# Designing an antibody Fv against YtxJ

The target was the bacillithiol system redox-active protein YtxJ from Ignavibacteriota.

Target sequence: MQENQINIAPIQNLQEESFRQLLVEPIVVLYKHSPSCGVSLFAQSEILQFALKHTEIPVYQVDVLRQRPLSTLIATETGIPHKSPQVILLREGKPLWNTSHFKIRATTLADVIAKV

Starting Fv, numbered sequentially along each chain: VH: QVQLTESGPGLVAPSQSLSITCTVSGFSLSETAVHWVRQPPGKGLEWLVVIIRSGYGLYNSALKSRLSISKDNSKSQVFLKMNSLQTDDTAMYYCARLPGDYYWGQGTTLTVSS VL: DIELTQSPATLSVTPGDSVSLSCRASQSINNKLHWYQQKSHESPRLLIKYARTLESGIPSRFSGSGSGTDFTLSINSVETEDFGMYFCQQSKLIPYTFGGGTKLEIK

Folding the sequences together gives this model.
């Protein structure tokens, strides 16, 4: 493919230098992913289903194995202890809700967003 | 109701430093980011800086060397400090909530003149 | 930095006319484009957020359209209180940036 096709992936990869900029956003979903974990593969599929149905909600992914400083920064800045896989809902940087492991479900996340 | 109110010295000599205060009500600074924007007379708007809930400042890089932002959550105040003032820093200075909630203060005029 | 270019710079109209104001971004900003009105000696007043969403309390004669790089503010049947300056603003990337403005004036 000679010209890079810009695909709007529903999940964006988060870089450390961009994280604090997210803390001004009205609503953001952060997903911590561990690539070598079966539980994370399940969770990533659920996050993708959510993101495809809720294209107006920014969804960011962090690779917790490759981006340890960013994973630590998220825990420090939000006050939410690190887990993986983990999803955190932020409003202007304030954590409103989080869950982890097999509790990460597209339907649960949709329900939580609807209450916000 | 949400309000933001700017206050500052009005007139400052060149090369001096400035502190402008934004006093807020109807929301908590511990939960909300506050932005600063200025507008020179008859000209457009220029975004300066935001302070996020944790107190970390994100600056317009063109002005970063001269700006600092801080806040006092208990007093509901945000402080903008600007050093090495020049006459082209003359402007209306606004504090605001952006982009999700759009509340602007009434602004305070700064004139930099001998 | 993301540059926003507004056109035209000045638009002279008679009350009752319908008008469109253009804002173009130097790169895609998705829907993170907002429209403000500013009258002399007043703070900016938000009209449209996220390209198309009318702010509460703003008359329905105002509407927004576009995404990516090309955005339009439309005013259907201009009223006398609509004269003033109009700015677009992007919130995709810091520093946030504003267009140079369009002056809507009476013909």
């Amino acid at each position: 493919m000679q010209e890079n096709q810009i695909n709007i992936a529903p999940i964006q990869n988060l870089q450390e230098e961009s994280f604090r900029q997210l803390l001004v956003e009205p609503i953001v979903v952060l997903y911590k992913h561990s690539p070598s974990c079966g539980v994370s593969l399940f969770a990533q599929s659920e996050i993708l289903q959510f993101a495809l149905k809720h294209t107006e909600i920014p969804v960011y992914q962090v690779d917790v194995l490759r981006q340890r400083p960013l994973s630590t920064l998220i825990a420090t800045e939000t006050g939410i202890p690190h887990k993986s896989p983990q999803v955190i809902l932020l409003r202007e940087g304030k954590p409103l809700w989080n869950t982890s492991h097999f509790k990460i479900r597209a339907t649960t996340l949709a329900d939580v967003i609807a209450k916000v | 109701q949400v309000q933001l109110t700017e206050s500052g010295p009005g007139l400052v000599a060149p090369s001096q430093s400035l502190s402008i205060t934004c006093t807020v009500s109807g929301f908590s600074l511990s939960e909300t980011a506050v932005h600063w924007v200025r507008q020179p007379p008859g000209k457009g708007l220029e975004w300066l800086v935001v302070i996020i809930r944790s107190g970390y400042g994100l600056y317009n890089s063109a002005l970063k060397s001269r700006l600092s932002i801080s806040k006092d959550n208990s007093k509901s105040q945000v402080f903008l400090k600007m050093n090495s003032l020049q006459t082209d820093d003359t402007a209306m200075y606004y504090c605001a909530r952006l982009p999700g909630d759009y509340y602007w203060g009434q602004g305070t005029t700064l004139t930099v003149s001998s | 930095d993301i540059e926003l270019t507004q056109s035209p710079a000045t638009l002279s109209v008679t009350p009752g006319d319908s008008v469109s104001l253009s804002c173009r971004a130097s790169q895609s900003i998705n829907n993170k484009l907002h429209w403000y009105q500013q009258k002399s000696h007043e703070s900016p007043r938000l009209l449209i957020k996220y390209a198309r969403t009318l702010e509460s309390g703003i008359p329905s004669r105002f509407s927004g359209s576009g995404s990516g790089t090309d955005f339009t503010l439309s005013i259907n049947s201009v009223e006398t209180e609509d004269f003033g300056m109009y700015f677009c603003q992007q919130s995709k990337l810091i520093p946030y940036t504003f267009g140079g403005g369009t002056k809507l004036e009476i013909k």

All structures and binding outcomes described here were predicted by computation rather than measured.

1. The first mutant was heavy-chain E31Y/R53K. E31, in CDR-H1, had formed a salt bridge with target K94, while R53, in CDR-H2, lay against target G93 and K94 and hydrogen-bonded to the G93 backbone. The modelled interaction got much weaker, and the starting design remained the parent sequence. No reliable binding pose emerged. Tyrosine lacks the charge for the bridge and lysine cannot match arginine's hydrogen-bonding geometry, so either swap could have been responsible.

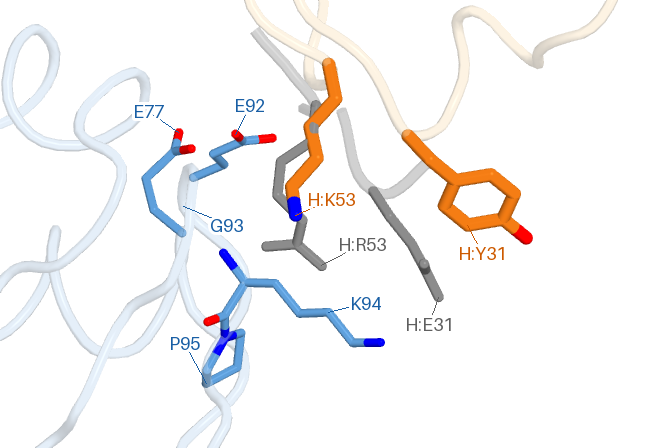
Heavy-chain E31Y/R53K near target G93 and K94, with old side chains in gray, new ones in orange and target residues in blue. Only one of the repeated predictions is pictured each time, with dashes for its possible hydrogen bonds; only those that persist from model to model count as bonds in the text.

2. Heavy-chain T32Y/G100S changed a CDR-H1 threonine that grazed target E92 and a CDR-H3 glycine that grazed target P26. This mutant ranked higher and became the parent sequence. S100 settled against target E92 and hydrogen-bonded to it, partly through backbone, while Y32 only brushed target R91 and E92. Heavy-chain P99 also gained packing against target V24, and heavy-chain D101 no longer sat close to the like charge of E92. Giving that carboxylate a donor and easing the repulsion probably helped, though neither swap was tested alone.

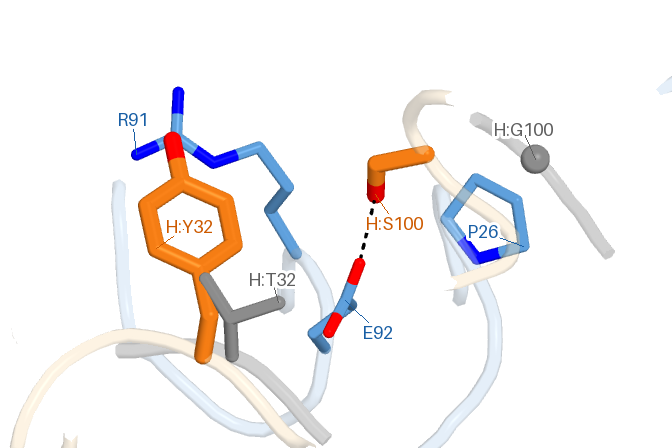
Heavy-chain T32Y/G100S with target P26, R91 and E92.

3. Heavy-chain S54H was paired with light-chain L93H. S54, in CDR-H2, had hydrogen-bonded to E77 on a target helix, and L93, in CDR-L3, had just reached target Q21. The pair scored below the parent sequence. H54 made only glancing contact with target L23, E77 and G93, and H93 had no lasting partner. Heavy-chain Y56 picked up a hydrogen bond to E77, but heavy-chain V50 lost its packing against target V24. The imidazole may have been too large for the serine's place.

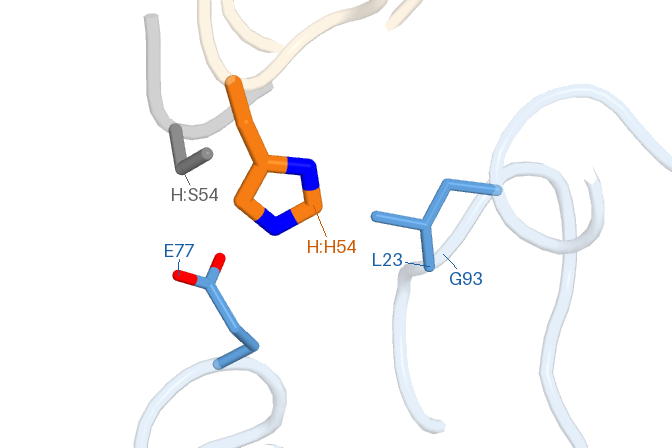
Heavy-chain S54H with target L23, E77 and G93.

4. Heavy-chain L58D and light-chain S91K put charges where a CDR-H2 leucine had rested on target R20 and a CDR-L3 serine had skimmed target E25. The combination was computed to be strongly unfavorable, with no dependable pose. Both new charges looked complementary to their neighbors, but burying a charge costs solvation, and these may have lacked the geometry to repay it.

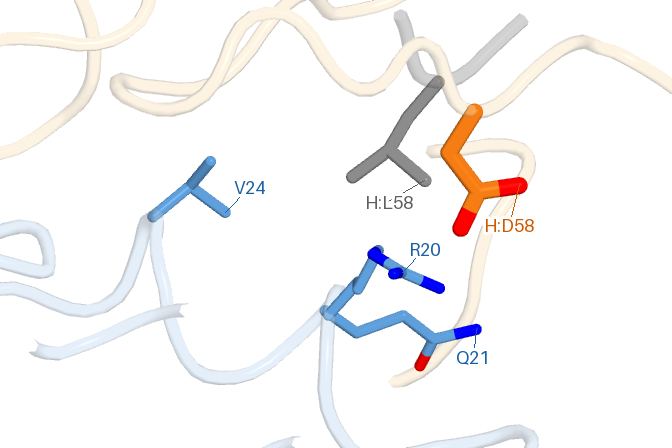
Heavy-chain L58D beside target R20, Q21 and V24.

5. Heavy-chain L58Y/S100L enlarged both the leucine lying on target R20 and the serine bonded to target E92. It ranked far lower than the parent sequence, and the Fv could not be placed with confidence. Leucine at 100 would have offered the carboxylate a greasy side chain instead of a hydroxyl, although crowding by Y58 was also plausible.

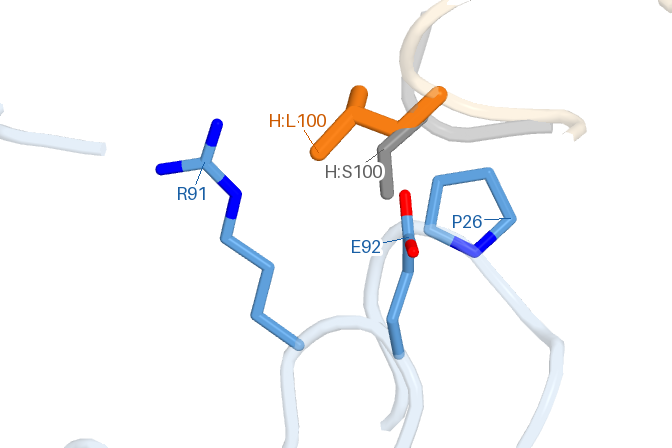
Heavy-chain S100L with target P26, R91 and E92.

6. Heavy-chain L98T came with light-chain K32Y. L98, in CDR-H3, had lightly touched target E92, and K32, in CDR-L1, had formed a salt bridge with target E25. The swaps were predicted to impair binding. T98 remained marginal, while Y32 traded the bridge for packing against target P26. In the heavy chain, L58 gained contact with target Q21, but E31 and R53 lost packing against target K94 and G93, respectively, and A33 lost its backbone hydrogen bond to target E92. Releasing the bridge may have let the whole Fv shift.

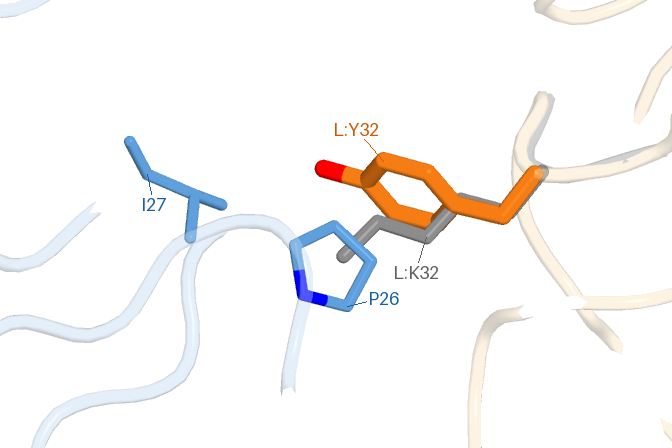
Light-chain K32Y near target P26 and I27, with the old binder laid onto the new pose.

7. Heavy-chain S54P/Y56F removed two CDR-H2 hydroxyls, from the serine bonded to target E77 and the tyrosine lying against target R20. The mutant scored far below the parent sequence. F56 still lay on R20, but P54 hardly reached E77, and heavy-chain V50 and R53 lost their packing against target V24 and G93, respectively. Proline seemed the likelier cause, since it cannot donate a hydrogen bond and restricts the loop's backbone.

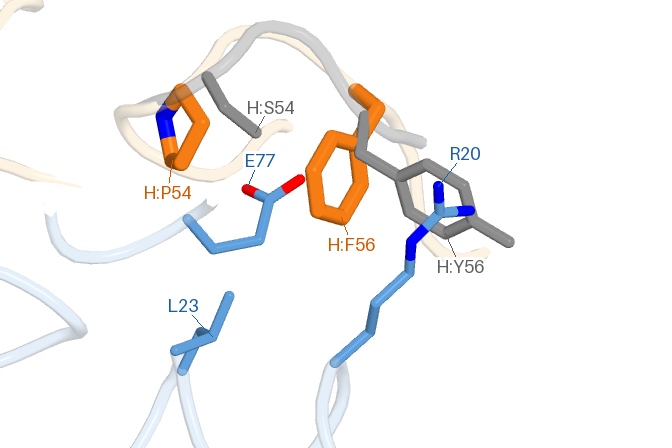
Heavy-chain S54P/Y56F with target R20, L23 and E77.

8. In heavy-chain A33H/L58H, histidines replaced the CDR-H1 alanine that made a backbone hydrogen bond to target E92 and the leucine against target R20. The modelled interaction became far weaker, leaving no trustworthy pose. A backbone bond needs close approach, which a ring at 33 might have prevented, but the loss of L58 could also have mattered.

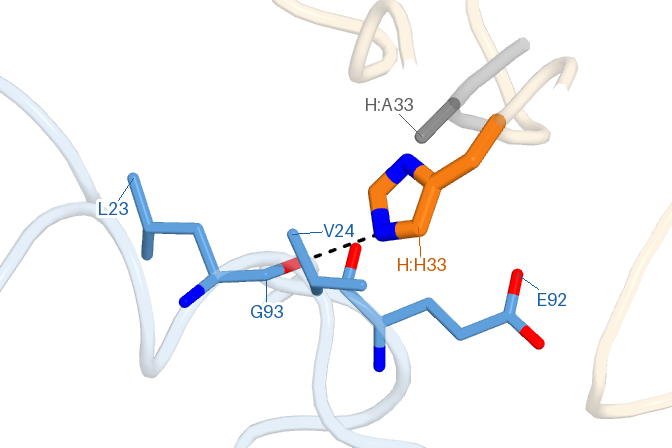
Heavy-chain A33H among target L23, V24, E92 and G93.

9. Heavy-chain S54T and light-chain L93Q altered the hydrogen-bond partner of target E77 and the leucine at the fringe of target Q21. This mutant ranked about level with the parent sequence, which was kept. T54 preserved the bond to E77, and Q93 made no persistent contact. A small hydroxyl-bearing residue apparently sufficed at 54, while L93 seemed to contribute little.

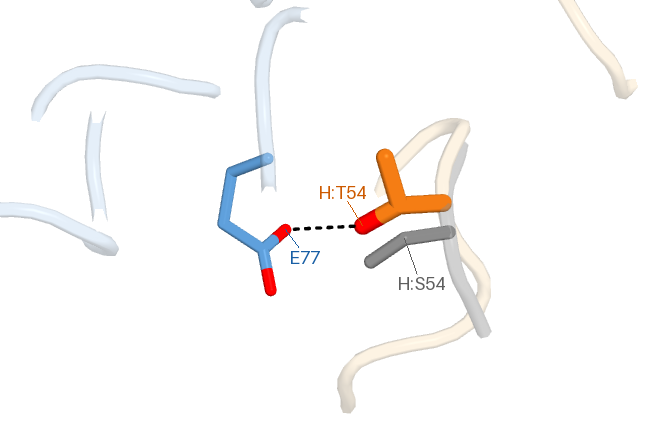
Heavy-chain S54T beside target E77.

10. Heavy-chain A33R/L58Q placed long polar side chains at the backbone contact with target E92 and the packing contact with target R20. They were predicted to impair binding severely, and no convincing complex formed. Arginine might in principle have paired with E92, but there was probably too little room for it. Glutamine also took nonpolar surface away from position 58.

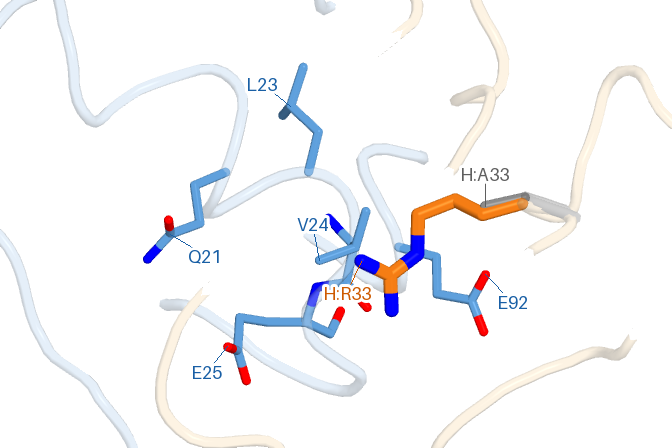
Heavy-chain A33R, laid onto the earlier design's pose, with target L23, V24, E25 and E92.

11. Heavy-chain P99R was combined with light-chain L93F. The CDR-H3 proline had nestled against target V24 and P26, whereas the leucine only brushed target Q21. The mutant ranked far lower, and its pose was uncertain. Because position 93 had already accepted glutamine, suspicion fell on the long, charged arginine at a nonpolar patch, though that did not clear the phenylalanine.

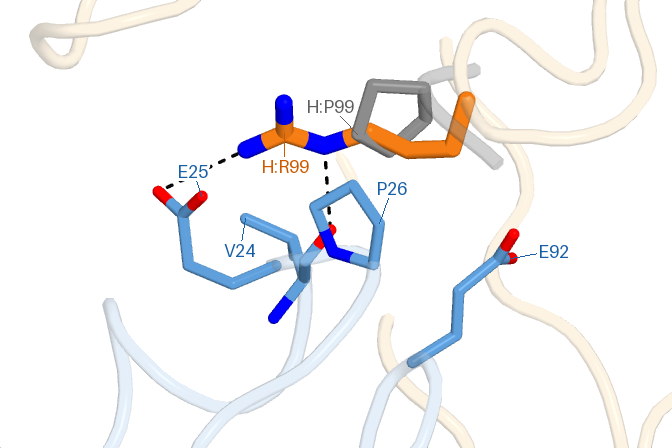
Heavy-chain P99R with target V24, E25, P26 and E92.

12. Heavy-chain A33R appeared again, now with light-chain Y50V. A33 had supplied the backbone bond to target E92, and Y50, in CDR-L2, had grazed target P26. The result was computed to be highly unfavorable, without a reliable pose. Heavy-chain L58 was intact this time, which strengthened the case against a large residue at 33, although the tyrosine's share remained unknown.

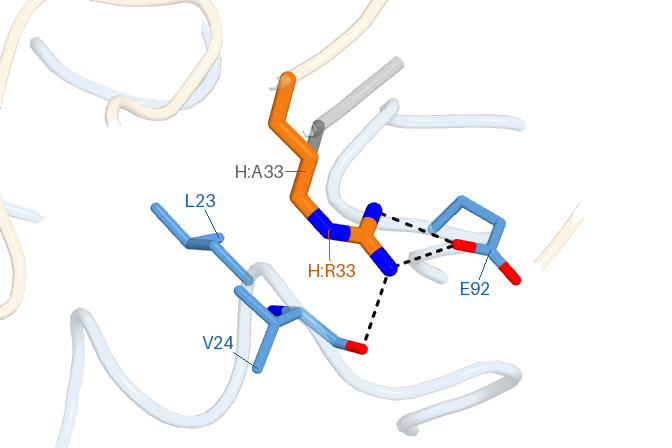
Heavy-chain A33R near target L23, V24 and E92.

13. Heavy-chain V50Y and light-chain Y50L changed the CDR-H2 valine that sat against target V24 and the tyrosine at the edge of target P26. Together they scored far below the parent sequence. With no credible pose, the new contacts could not be read. An aromatic ring may have overfilled the valine-to-valine contact, but this mutant, like the previous one, also lacked light-chain Y50.

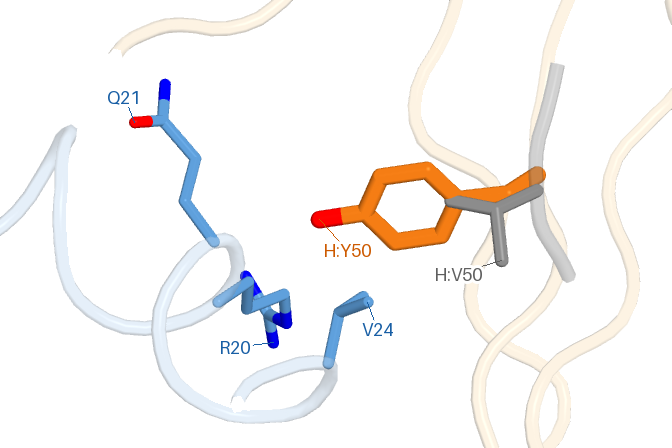
Heavy-chain V50Y with target R20, Q21 and V24.

14. Heavy-chain E31D and light-chain K32R conserved the charges of the residues bridging to target K94 and E25, respectively. The modelled interaction got stronger, and both swaps entered the parent sequence. Each salt bridge persisted and D31 still lay against K94, while light-chain I94 lost its packing against target Q21. These contacts did not explain the gain. The shorter aspartate or the broader guanidinium group may have given a better ion-pair geometry.

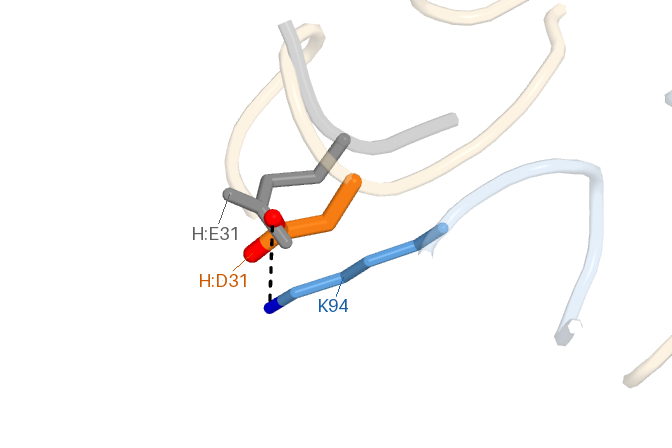
Heavy-chain E31D beside target K94.

15. Heavy-chain A33V/P99G added bulk to the alanine bonded to target E92 and removed the proline ring, which by then contacted target V24, P26 and E92. The pair was predicted to improve binding and was carried forward. V33 kept the backbone bond and added packing against V24 and E92, while G99 only skimmed P26 and E92. Heavy-chain S100 lost its hydrogen bonds to E92, so those were dispensable in this setting. Valine was apparently compact enough to fit where histidine and arginine had not, perhaps using room the proline vacated, but the two swaps were never separated.

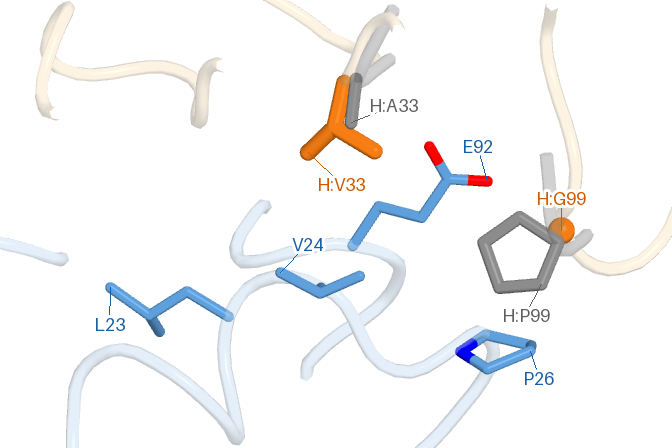
Heavy-chain A33V/P99G with target L23, V24, P26 and E92.

16. Heavy-chain S54T was tried on this parent sequence with light-chain E55D. The serine had still been bonded to target E77, and the CDR-L2 glutamate had no stable contact with the target. Predicted binding was essentially unchanged, and neither swap was kept. T54 again held E77 and D55 stayed out of the interface, so presumably little had changed for the target.

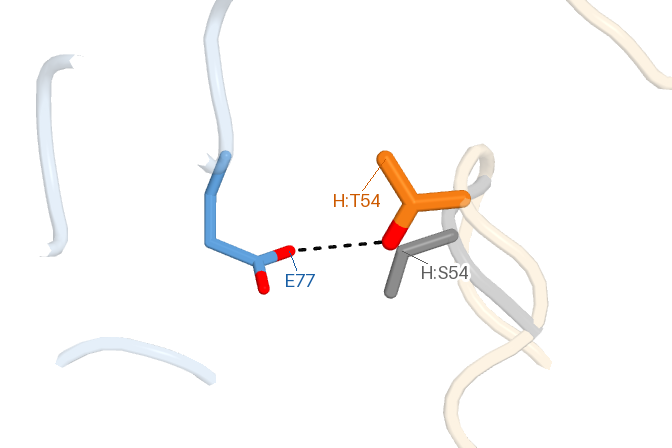
Heavy-chain S54T with target E77.

17. Heavy-chain S54T was also paired with light-chain I94L, changing the partner of target E77 and a CDR-L3 isoleucine that now leaned on target V24. The mutant scored about the same, so the parent sequence stood. T54 retained the hydrogen bond, while L94 made only light contact with target Q21 and V24. Close packing from position 94 therefore seemed to matter little.

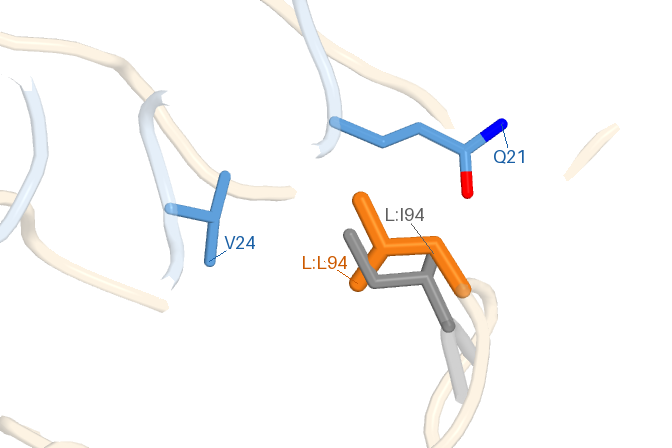
Light-chain I94L near target Q21 and V24.

The best design overall was mutant 15, which carried heavy-chain E31D/T32Y/A33V/P99G/G100S and light-chain K32R. It ranked far higher than the starting design, and its interface was predicted with confidence.

Final sequence: VH: QVQLTESGPGLVAPSQSLSITCTVSGFSLSDYVVHWVRQPPGKGLEWLVVIIRSGYGLYNSALKSRLSISKDNSKSQVFLKMNSLQTDDTAMYYCARLGSDYYWGQGTTLTVSS VL: DIELTQSPATLSVTPGDSVSLSCRASQSINNRLHWYQQKSHESPRLLIKYARTLESGIPSRFSGSGSGTDFTLSINSVETEDFGMYFCQQSKLIPYTFGGGTKLEIK

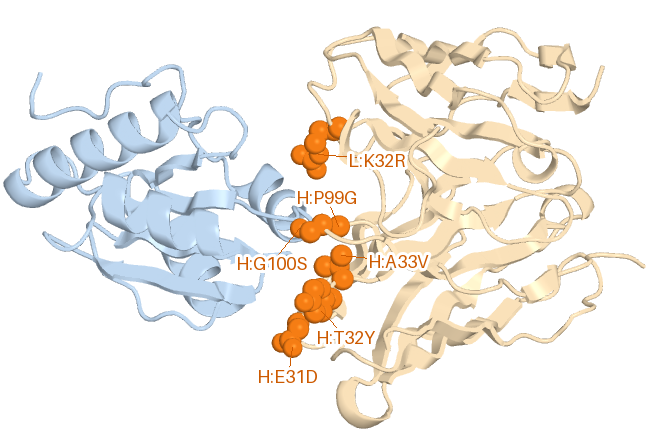
The whole final complex, with the target in pale blue, the binder in pale orange and side chains that differ from the start as orange spheres.

Along target R91 to K94, the predictions favored close contact from CDR-H1. That meant an acid at heavy-chain 31 for K94, tyrosine at heavy-chain 32 against R91 and E92, and a compact residue at heavy-chain 33 that kept the backbone bond to E92. Valine did best there, alongside heavy-chain G99 and S100. Heavy-chain R53 held the target G93 backbone.

On the target helix bearing R20, L23 and V24, the favored surface was largely nonpolar: heavy-chain V33 and V50 against V24, heavy-chain I52 against R20 and L23, and heavy-chain Y56 and L58 against R20. Target E77 was best met by serine or threonine at heavy-chain 54, and target E25 by a positive charge at light-chain 32. Light-chain 55, 93 and 94 tolerated modest swaps.

The predictions disfavored mutants that removed the salt bridges or the hydroxyl at heavy-chain 54, put large side chains at heavy-chain 33, 50, 99 or 100, or replaced heavy-chain L58 or light-chain Y50. Since every mutant carried two swaps, these preferences remained inferences. Overall, the modelled interface favored refining its existing charge pairs and packing over adding new charges near seemingly complementary target residues.